Student: The target is the chemotaxis response regulator CheY from Anaerosolibacter, possibly just one domain of it.

Target sequence: MENRDVIIVNDSKFETRILKDILFKLGMNPLISDEYMILRDIKHHRPFMVIVNYILEDSTGDRIIEEIKRKAPKTVCILSSSNLLLMKDFSSSPIDQIMKTPITIDKMKEILKGYLPKKNNQCIKCGKIIQDDFNICPYCGTQLKIRA

Starting binder: GLDYEAMPDAEADRELDIAISAEVDKEGGAWKDALSRIANAFKKKAKEQGSKEYAKLAEDIEKALRLINN

Computed backbone of the complex, before any changes:
Amino acid sequence: MENRDVIIVNDSKFETRILKDILFKLGMNPLISDEYMILRDIKHHRPFMVIVNYILEDSTGDRIIEEIKRKAPKTVCILSSSNLLLMKDFSSSPIDQIMKTPITIDKMKEILKGYLPKKNNQCIKCGKIIQDDFNICPYCGTQLKIRA
Amino acid sequence: GLDYEAMPDAEADRELDIAISAEVDKEGGAWKDALSRIANAFKKKAKEQGSKEYAKLAEDIEKALRLINN
């Protein structure tokens, strides 16, 4: 299966737990890092996406994303915040998208589907995001391809 | 004694994850009320069981609630 690793960098344990649960339910592999370890963890895991919170203990998420993109320019970097942030305020930053937290599972699904490299659908039974060419859901075993 | 088999922090963390997972399934927009209910339940458990871990989690939830409300 394609790379489904998503690293979360957020100093709130509750926002992290919410994101982890949402990502897991959508068929991603959520991993937890912090602002101090993120560059090592990027090198080690090579995730397709990182979700970095704007407010961190010693830095801000946009500065962290600049460092990530210098080392891993193909990694999708999402800036998250509990406050409303606007992309126009970060126009010089290599941020791919801004996400307001707490996010709904449906909104997270739409974000993920837009960045996953292969054409994808949602499993009708378990709700995980799966590749269109699967005949059987690899997560719950449901038969997916039925002739119309 | 030295019995570490009943570690309340592992149980409390799992219980919190289950509660969060249930609220994820209900859609957003109710998170403030849901977190308040979870915090209150964990405060009650902390008092009834003398558990510092449930008390700690309840306090952490209330801190998160203050940030969301502001």
């Amino acid at each position: 299966m394609e790379n489904r690793d998503v690293i979360i960098v957020n100093d709130s344990k509750f926002e992290t737990r919410i994101l982890k649960d949402i990502l897991f339910k959508l068929g991603m592999n959520p991993l937890i890092s912090d602002e101090y370890m993120i560059l090592r963890d990027i090198k080690h895991h090579r995730p397709f996406m990182v979700i970095v919170n704007y407010i961190l203990e010693d830095s801000t998420g946009d500065r962290i994303i600049e460092e990530i993109k210098r080392k891993a320019p193909k990694t999708v970097c999402i800036l998250s915040s509990s406050n409303l942030l606007l992309m126009k305020d970060f126009s010089s930053s290599p941020i791919d998208q801004i996400m307001k937290t707490p996010i709904t599972i449906d909104k997270m699904k739409e974000i993920l589907k837009g960045y996953l490299p292969k054409k994808n659908n949602q499993c009708i039974k378990c709700g995980k995001i799966i590749q269109d060419d699967f005949n059987i859901c690899p997560y719950c075993g449901t038969q997916l391809k039925i002739r119309a | 004694g030295l019995d570490y088999e009943a570690m309340p922090d592992a149980e409390a963390d799992r219980e919190l994850d289950i509660a969060i997972s249930a609220e994820v399934d209900k859609e957003g927009g109710a998170w403030k009320d849901a977190l308040s209910r979870i915090a209150n339940a964990f405060k009650k458990k902390a008092k009834e069981q003398g558990s510092k871990e449930y008390a700690k989690l309840a306090e952490d939830i209330e801190k998160a609630l203050r940030l969301i409300n502001n």

Tutor: All the structures and binding changes here are computational predictions, not observations.

Student: What does D17L/D60G do to the starting design?

Tutor: The predicted effect is negative. In the binder, Asp17 on helix 1 forms a salt bridge with the target's Arg17, and Asp60 on helix 3 rests against the target's Phe14. Leucine cannot pair with a charge, and glycine has no side chain to offer. The variant has no reliable placement on the target, so its new contacts are unknown.

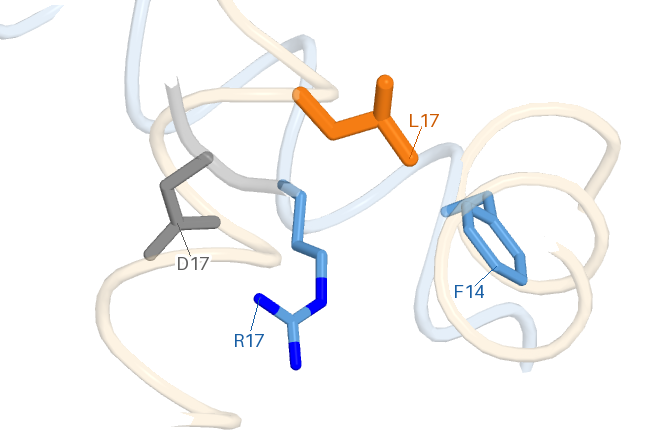
D17L overlaid on the earlier pose near target Phe14 and Arg17, with the old side chain gray, the new one orange and target residues blue. Here and below, any dashes link polar atoms that lie close in one sampled model; a bond that most other predictions lack is treated as absent in the text.

Student: What about D25I/L57I/I61M?

Tutor: This also has a negative predicted effect, with no dependable binding mode. Isoleucine cannot keep binder Asp25's salt bridge to target Lys25. The other substitutions reshape helix 3, where Ile61 leans on target Phe14 and Leu57 only grazes it.

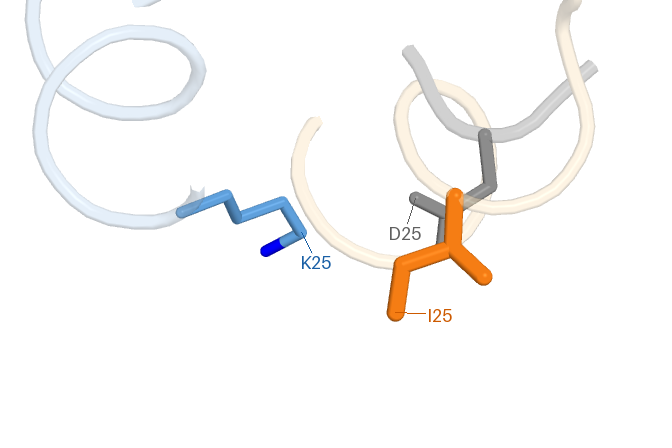
D25I beside target Lys25.

Student: And D13Y/E27N?

Tutor: The prediction is negative. Asparagine removes the charge of the binder's loop residue Glu27, which might ease repulsion from target Asp106. But tyrosine gives up binder Asp13's salt bridge to target Arg17, and the docking becomes uncertain.

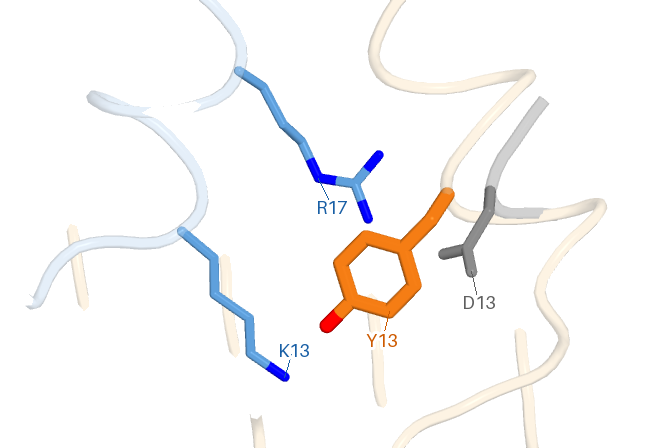
D13Y overlaid on the earlier pose near target Lys13 and Arg17.

Student: How does L16E/D60E/A64D fare?

Tutor: Its predicted effect is negative, and no clear pose emerges. All three binder positions touch target Phe14, with Leu16 also meeting target Arg17. Adding carboxylates around an aromatic ring probably costs too much, since they prefer water.

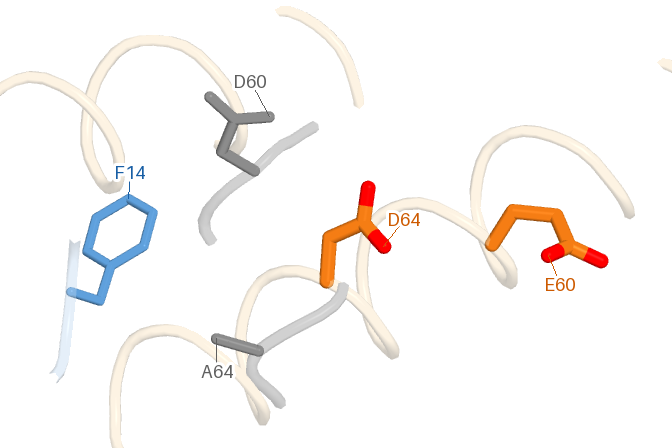
A64D and D60E overlaid on the earlier pose beside target Phe14.

Student: What happens with D13Q/L57Y/I61L?

Tutor: The effect is predicted to be negative. Glutamine can hydrogen-bond but lacks binder Asp13's charge for pairing with target Arg17. Tyrosine and leucine also alter the surface facing target Phe14. Without a trustworthy pose, these explanations cannot be separated.

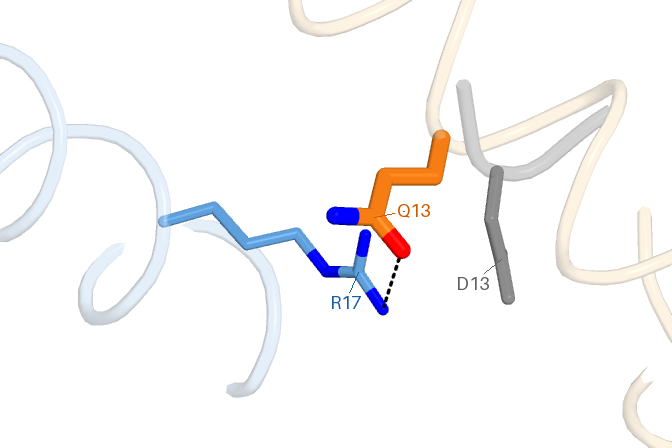
D13Q beside target Arg17.

Student: Then L16I/A64V?

Tutor: It comes out negative in the prediction, with the binder's position unresolved. Both binder residues stay hydrophobic where they originally meet target Phe14. Isoleucine and valine branch close to the backbone, however, which may suit the helices or the fit less well.

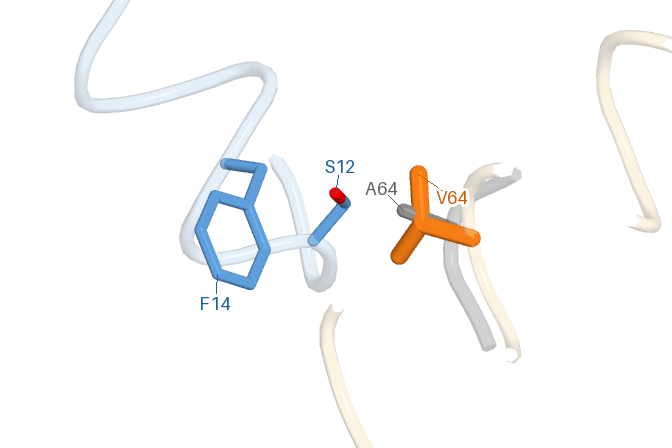
A64V overlaid on the earlier pose near target Ser12 and Phe14.

Student: And glycine at both positions, L16G/A64G?

Tutor: Again the predicted effect is negative, and no convincing complex forms. The binder loses side chains that cover target Phe14 and, at position 16, target Arg17. Glycine also tends to loosen helices.

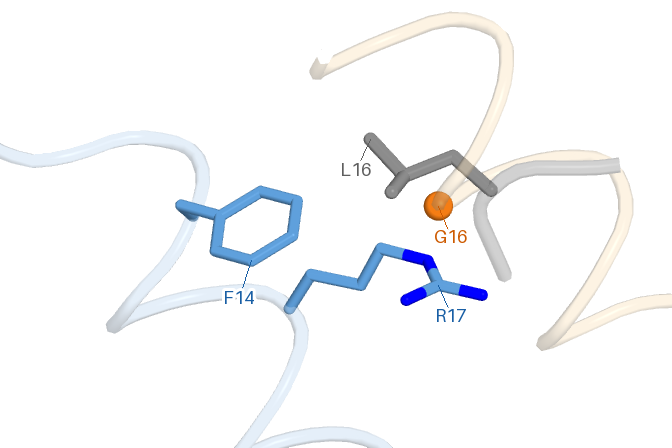
L16G near target Phe14 and Arg17.

Student: What does I20A/V24F give?

Tutor: A negative predicted effect. On helix 1, binder Ile20 lies against target Arg17 and Ile18, while binder Val24 nestles among target Asp21, Ile22, Lys25 and Ile105. Alanine may leave a gap and phenylalanine may crowd that niche, though the pose is too doubtful to tell.

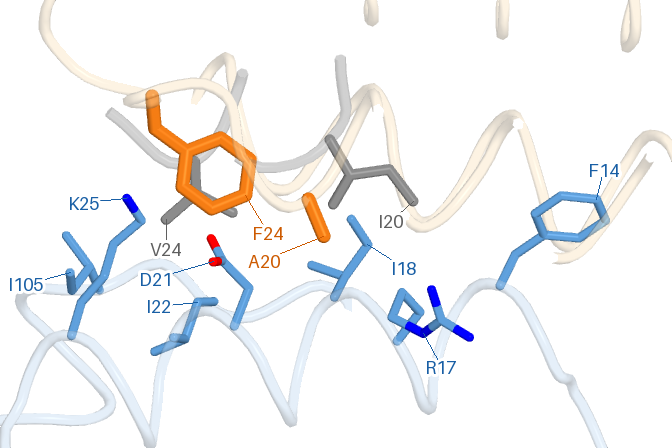
V24F and I20A with target Phe14, Arg17, Ile18, Asp21, Ile22, Lys25 and Ile105.

Student: How about D13Q/L16Q/I20T?

Tutor: The modelled effect is negative, with no settled pose. All three original binder residues contact target Arg17. The substitutions remove a charge partner and put polar groups where hydrocarbon meets target Phe14 and Ile18, plausibly weakening that whole face of helix 1.

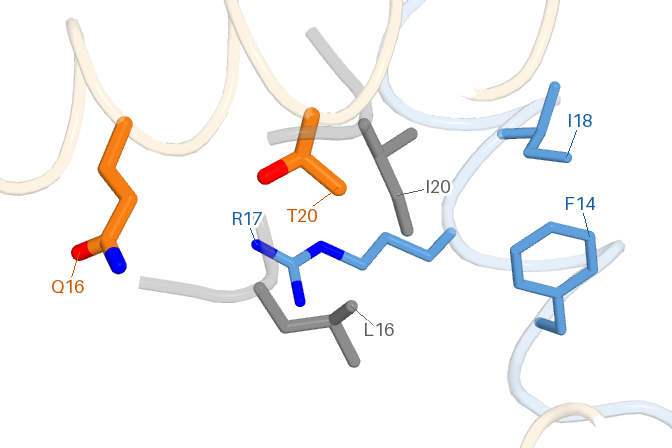
I20T and L16Q near target Phe14, Arg17 and Ile18.

Student: What comes of S21N/I61L?

Tutor: Here the prediction is negative too. Binder Ser21 hydrogen-bonds to target Lys25, with the backbone also involved, and binder Ile61 touches target Phe14. Both replacements keep similar chemistry, so the old contacts do not explain why the placement becomes unreliable.

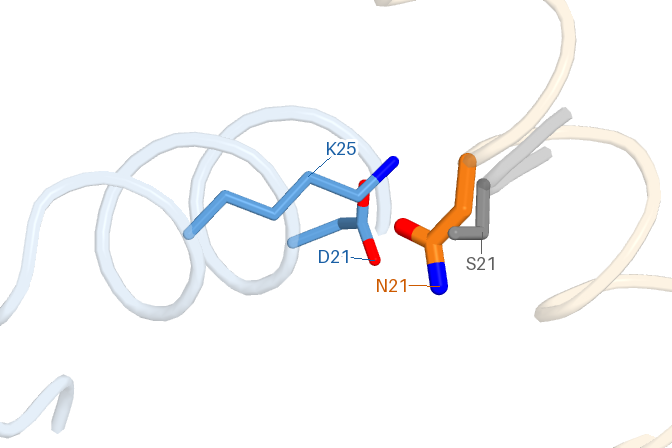
S21N overlaid on the earlier pose near target Asp21 and Lys25.

Student: And S21D/V24I/A64M?

Tutor: Their combined predicted effect is negative, and the docking is unresolved. An aspartate replacing binder Ser21 could attract target Lys25 but repel target Asp21. Isoleucine and methionine add bulk near target Ile22 and Phe14 respectively, perhaps in shapes that fit poorly.

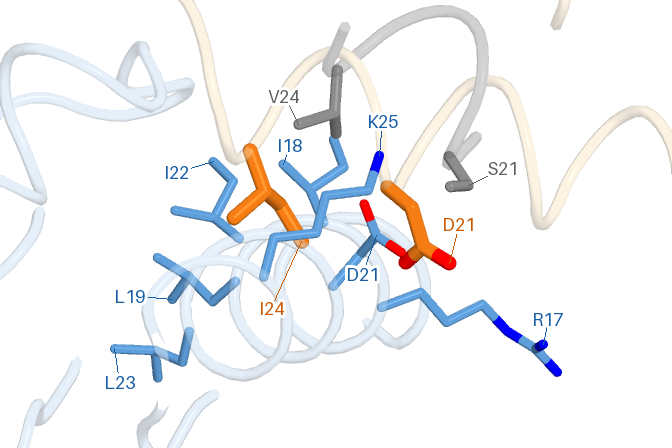
V24I and S21D overlaid on the earlier pose near target Ile18, Asp21, Ile22 and Lys25.

Student: What about S21Y/D25Q?

Tutor: That has a negative predicted effect, so the starting design remains the running best. Binder Ser21 and Asp25 both hold target Lys25. A bulky ring and a neutral amide probably disrupt that arrangement, and no credible pose takes its place.

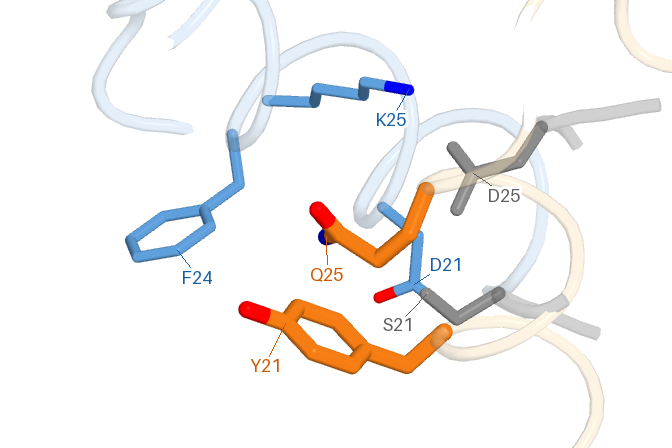
S21Y and D25Q near target Asp21, Phe24 and Lys25.

Student: How does L2P/K63R/A64H compare?

Tutor: The predicted effect is positive, making this the running best. Binder Ala64 touches target Phe14, whereas His64 reaches target Glu15, resting against it and hydrogen-bonding. Binder Asp13 also gains a backbone hydrogen bond with target Arg17. Positions 2 and 63 make no lasting target contact before or after. Histidine is thus the likeliest contributor, though it is not tested alone.

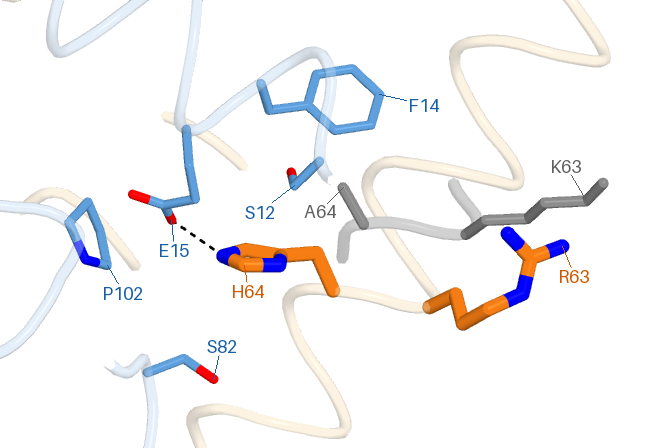
A64H and K63R near target Ser12, Phe14, Glu15, Ser82 and Pro102.

Student: Building on that design, what does D60E/I61K/L67F do?

Tutor: The predicted effect is strongly negative, and the pose is no longer dependable. Binder Asp60 and Ile61 flank target Phe14, while Leu67 just brushes target Asn83. Putting lysine's charge against the aromatic ring is a plausible cause, although the other residues grow too.

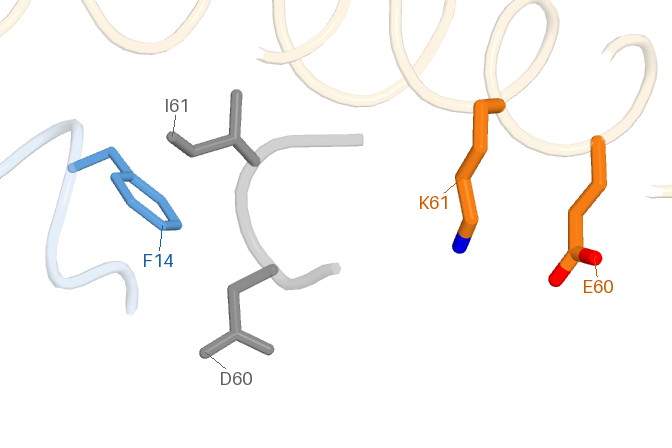
I61K and D60E overlaid on the earlier pose beside target Phe14.

Student: And D17F/E27L/D60N?

Tutor: A large negative effect is predicted, with no secure placement. Leucine might suit binder Glu27's spot against target Ile105 and near Asp106. But phenylalanine abolishes binder Asp17's salt bridge to target Arg17, and asparagine neutralizes binder Asp60 beside target Phe14. Like the first design, this changes both aspartates, so either could matter.

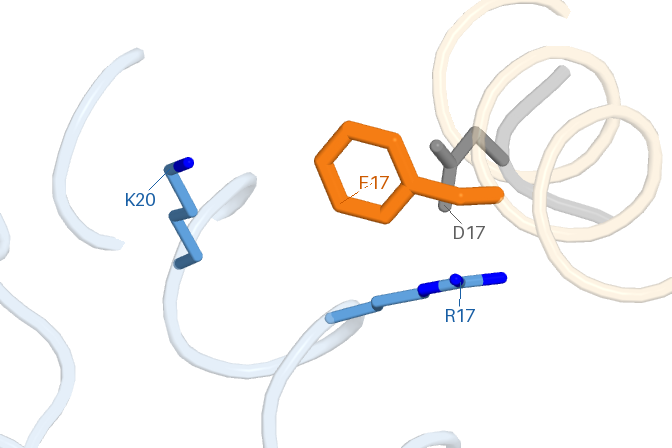
D17F near target Arg17 and Lys20.

Student: What follows from I20N/H64Q?

Tutor: The prediction is sharply negative. Asparagine replaces binder Ile20's hydrophobic contact with target Arg17 and Ile18 by a polar group. Glutamine could hydrogen-bond to target Glu15, but lacks the flat ring of binder His64. The resulting pose is too uncertain to show which matters more.

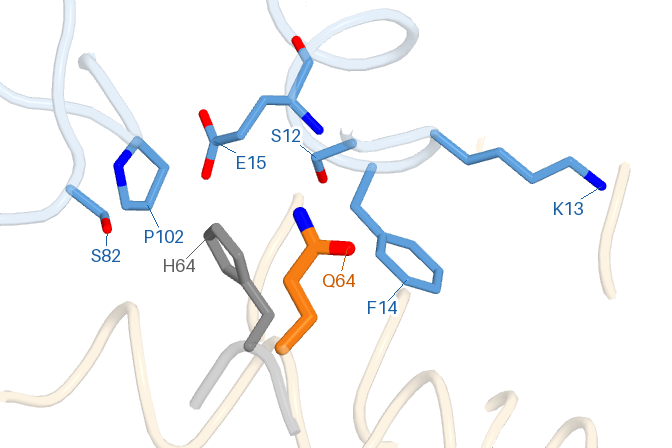
H64Q overlaid on the earlier pose near target Phe14, Glu15 and Pro102.

Student: What about E23M/G29D/I68V?

Tutor: The predicted effect is strongly positive, and this becomes the running best. Binder Glu23 has no consistent target contact, but Met23 settles against target Ile18, a good hydrophobic match. Binder position 29, in a loop, loses its faint touch on target Thr104, and shortening Ile68 loses steady contact with target Pro102.

The binder also shifts. Its Glu53 gains a salt bridge to target Lys13, its Ile20 meets target Asp21, and its Asp25 lies against target Lys25. Meanwhile its Val24 leaves target Lys25, and its Trp31 leaves target Ile18 and Pro102. The gain may belong to this whole rearrangement rather than to methionine alone.

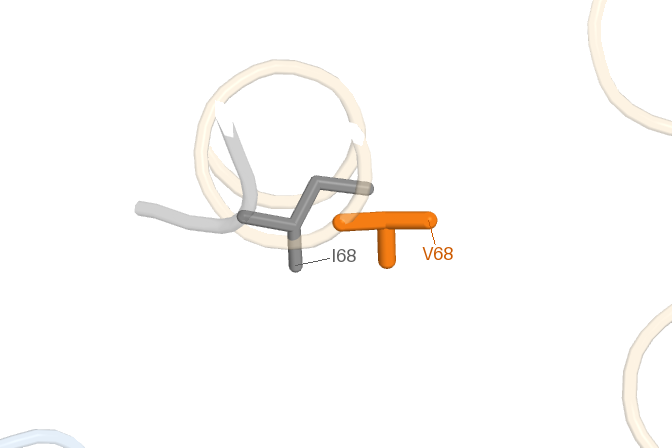
I68V, with the old binder overlaid on the new pose and no target residue near enough to draw.

Student: On top of those, what does A12L/A19V do?

Tutor: It has a positive predicted effect and is carried forward as the running best. Neither helix 1 position contacts the target steadily, before or after, and binder Ile20 loses its contact with target Arg17. The contacts do not explain the gain; the larger side chains may help the binder's own packing.

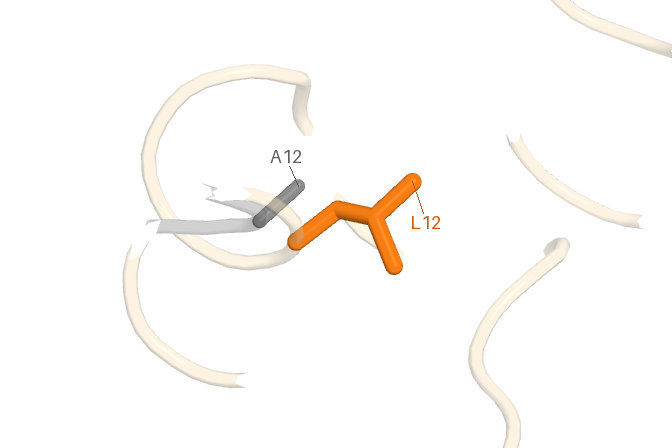
A12L, with no target residue near enough to draw.

Student: And D13V/S21D/M23V?

Tutor: The effect is negative in the prediction. Valine only skims target Arg17, losing binder Asp13's salt bridge and backbone hydrogen bond. Binder Asp21 forms a salt bridge with target Lys25 but sits near the like-charged target Asp21. Binder Val23 still touches target Ile18.

Elsewhere, binder Ile20 regains target Arg17 and binder Asp60 rests on target Ser12. However, binder Leu16 and Asp25 stop lying against target Arg17 and Lys25 respectively, and binder Lys26 loses a salt bridge to target Asp106. The lost charge pairs and new repulsion probably outweigh the gains.

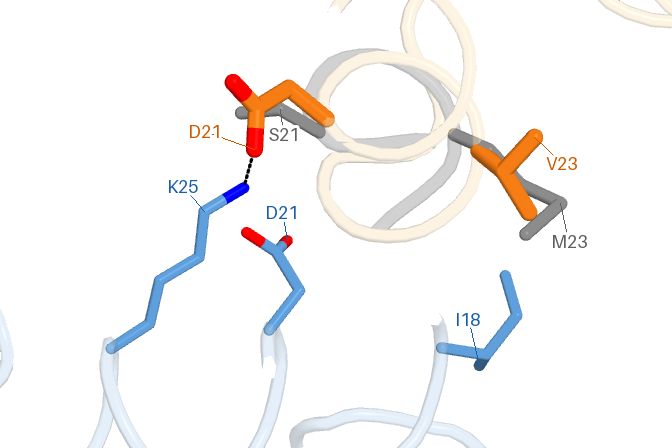
S21D and M23V near target Ile18, Asp21 and Lys25.

Student: Which design is best overall?

Tutor: The one combining L2P/K63R/A64H, E23M/G29D/I68V and A12L/A19V. Its predicted binding is far better than the starting design's, and its interface is modelled with confidence.

Final binder: GPDYEAMPDAELDRELDIVISAMVDKEGDAWKDALSRIANAFKKKAKEQGSKEYAKLAEDIERHLRLVNN

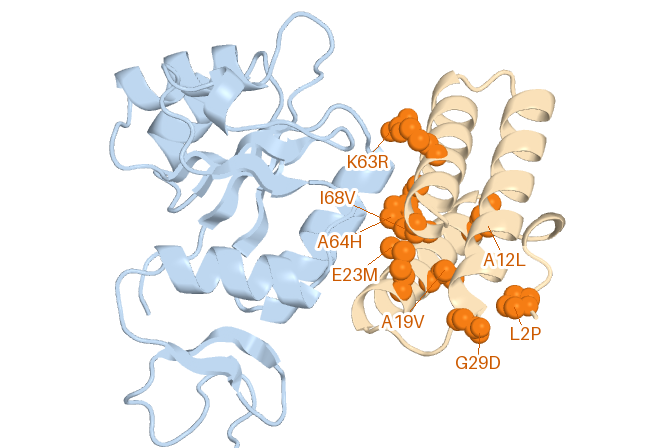
The final complex, with the target pale blue, the binder pale orange and side chains differing from the start as orange spheres.

Student: What does this target want from a binder?

Tutor: The predictions favor a hydrophobic center with matched charges around it. Binder Leu16, Ile20, Leu35, Leu57 and Ile61 surround target Phe14, with Ile20 and Met23 covering target Ile18. Compact binder Val24 fits against target Ile22 and Ile105. Binder His64 combines ring contact with target Phe14, Ile18 and Pro102 and a hydrogen bond to target Glu15. In the final model, binder Leu67 and Val68 also reach target Pro102.

Around that center, they favor binder Asp13 and Asp17 for target Arg17, Ser21 and Asp25 for target Lys25, Glu53 for target Lys13, Lys26 for target Asp106, and Asp60 hydrogen-bonding to target Ser12.

They disfavor removing the aspartates from those salt bridges, putting charged or small polar residues at binder positions 16, 20 or 61, enlarging Val24, or adding an acid beside target Asp21. Because every design combines substitutions, each single-position preference remains an inference.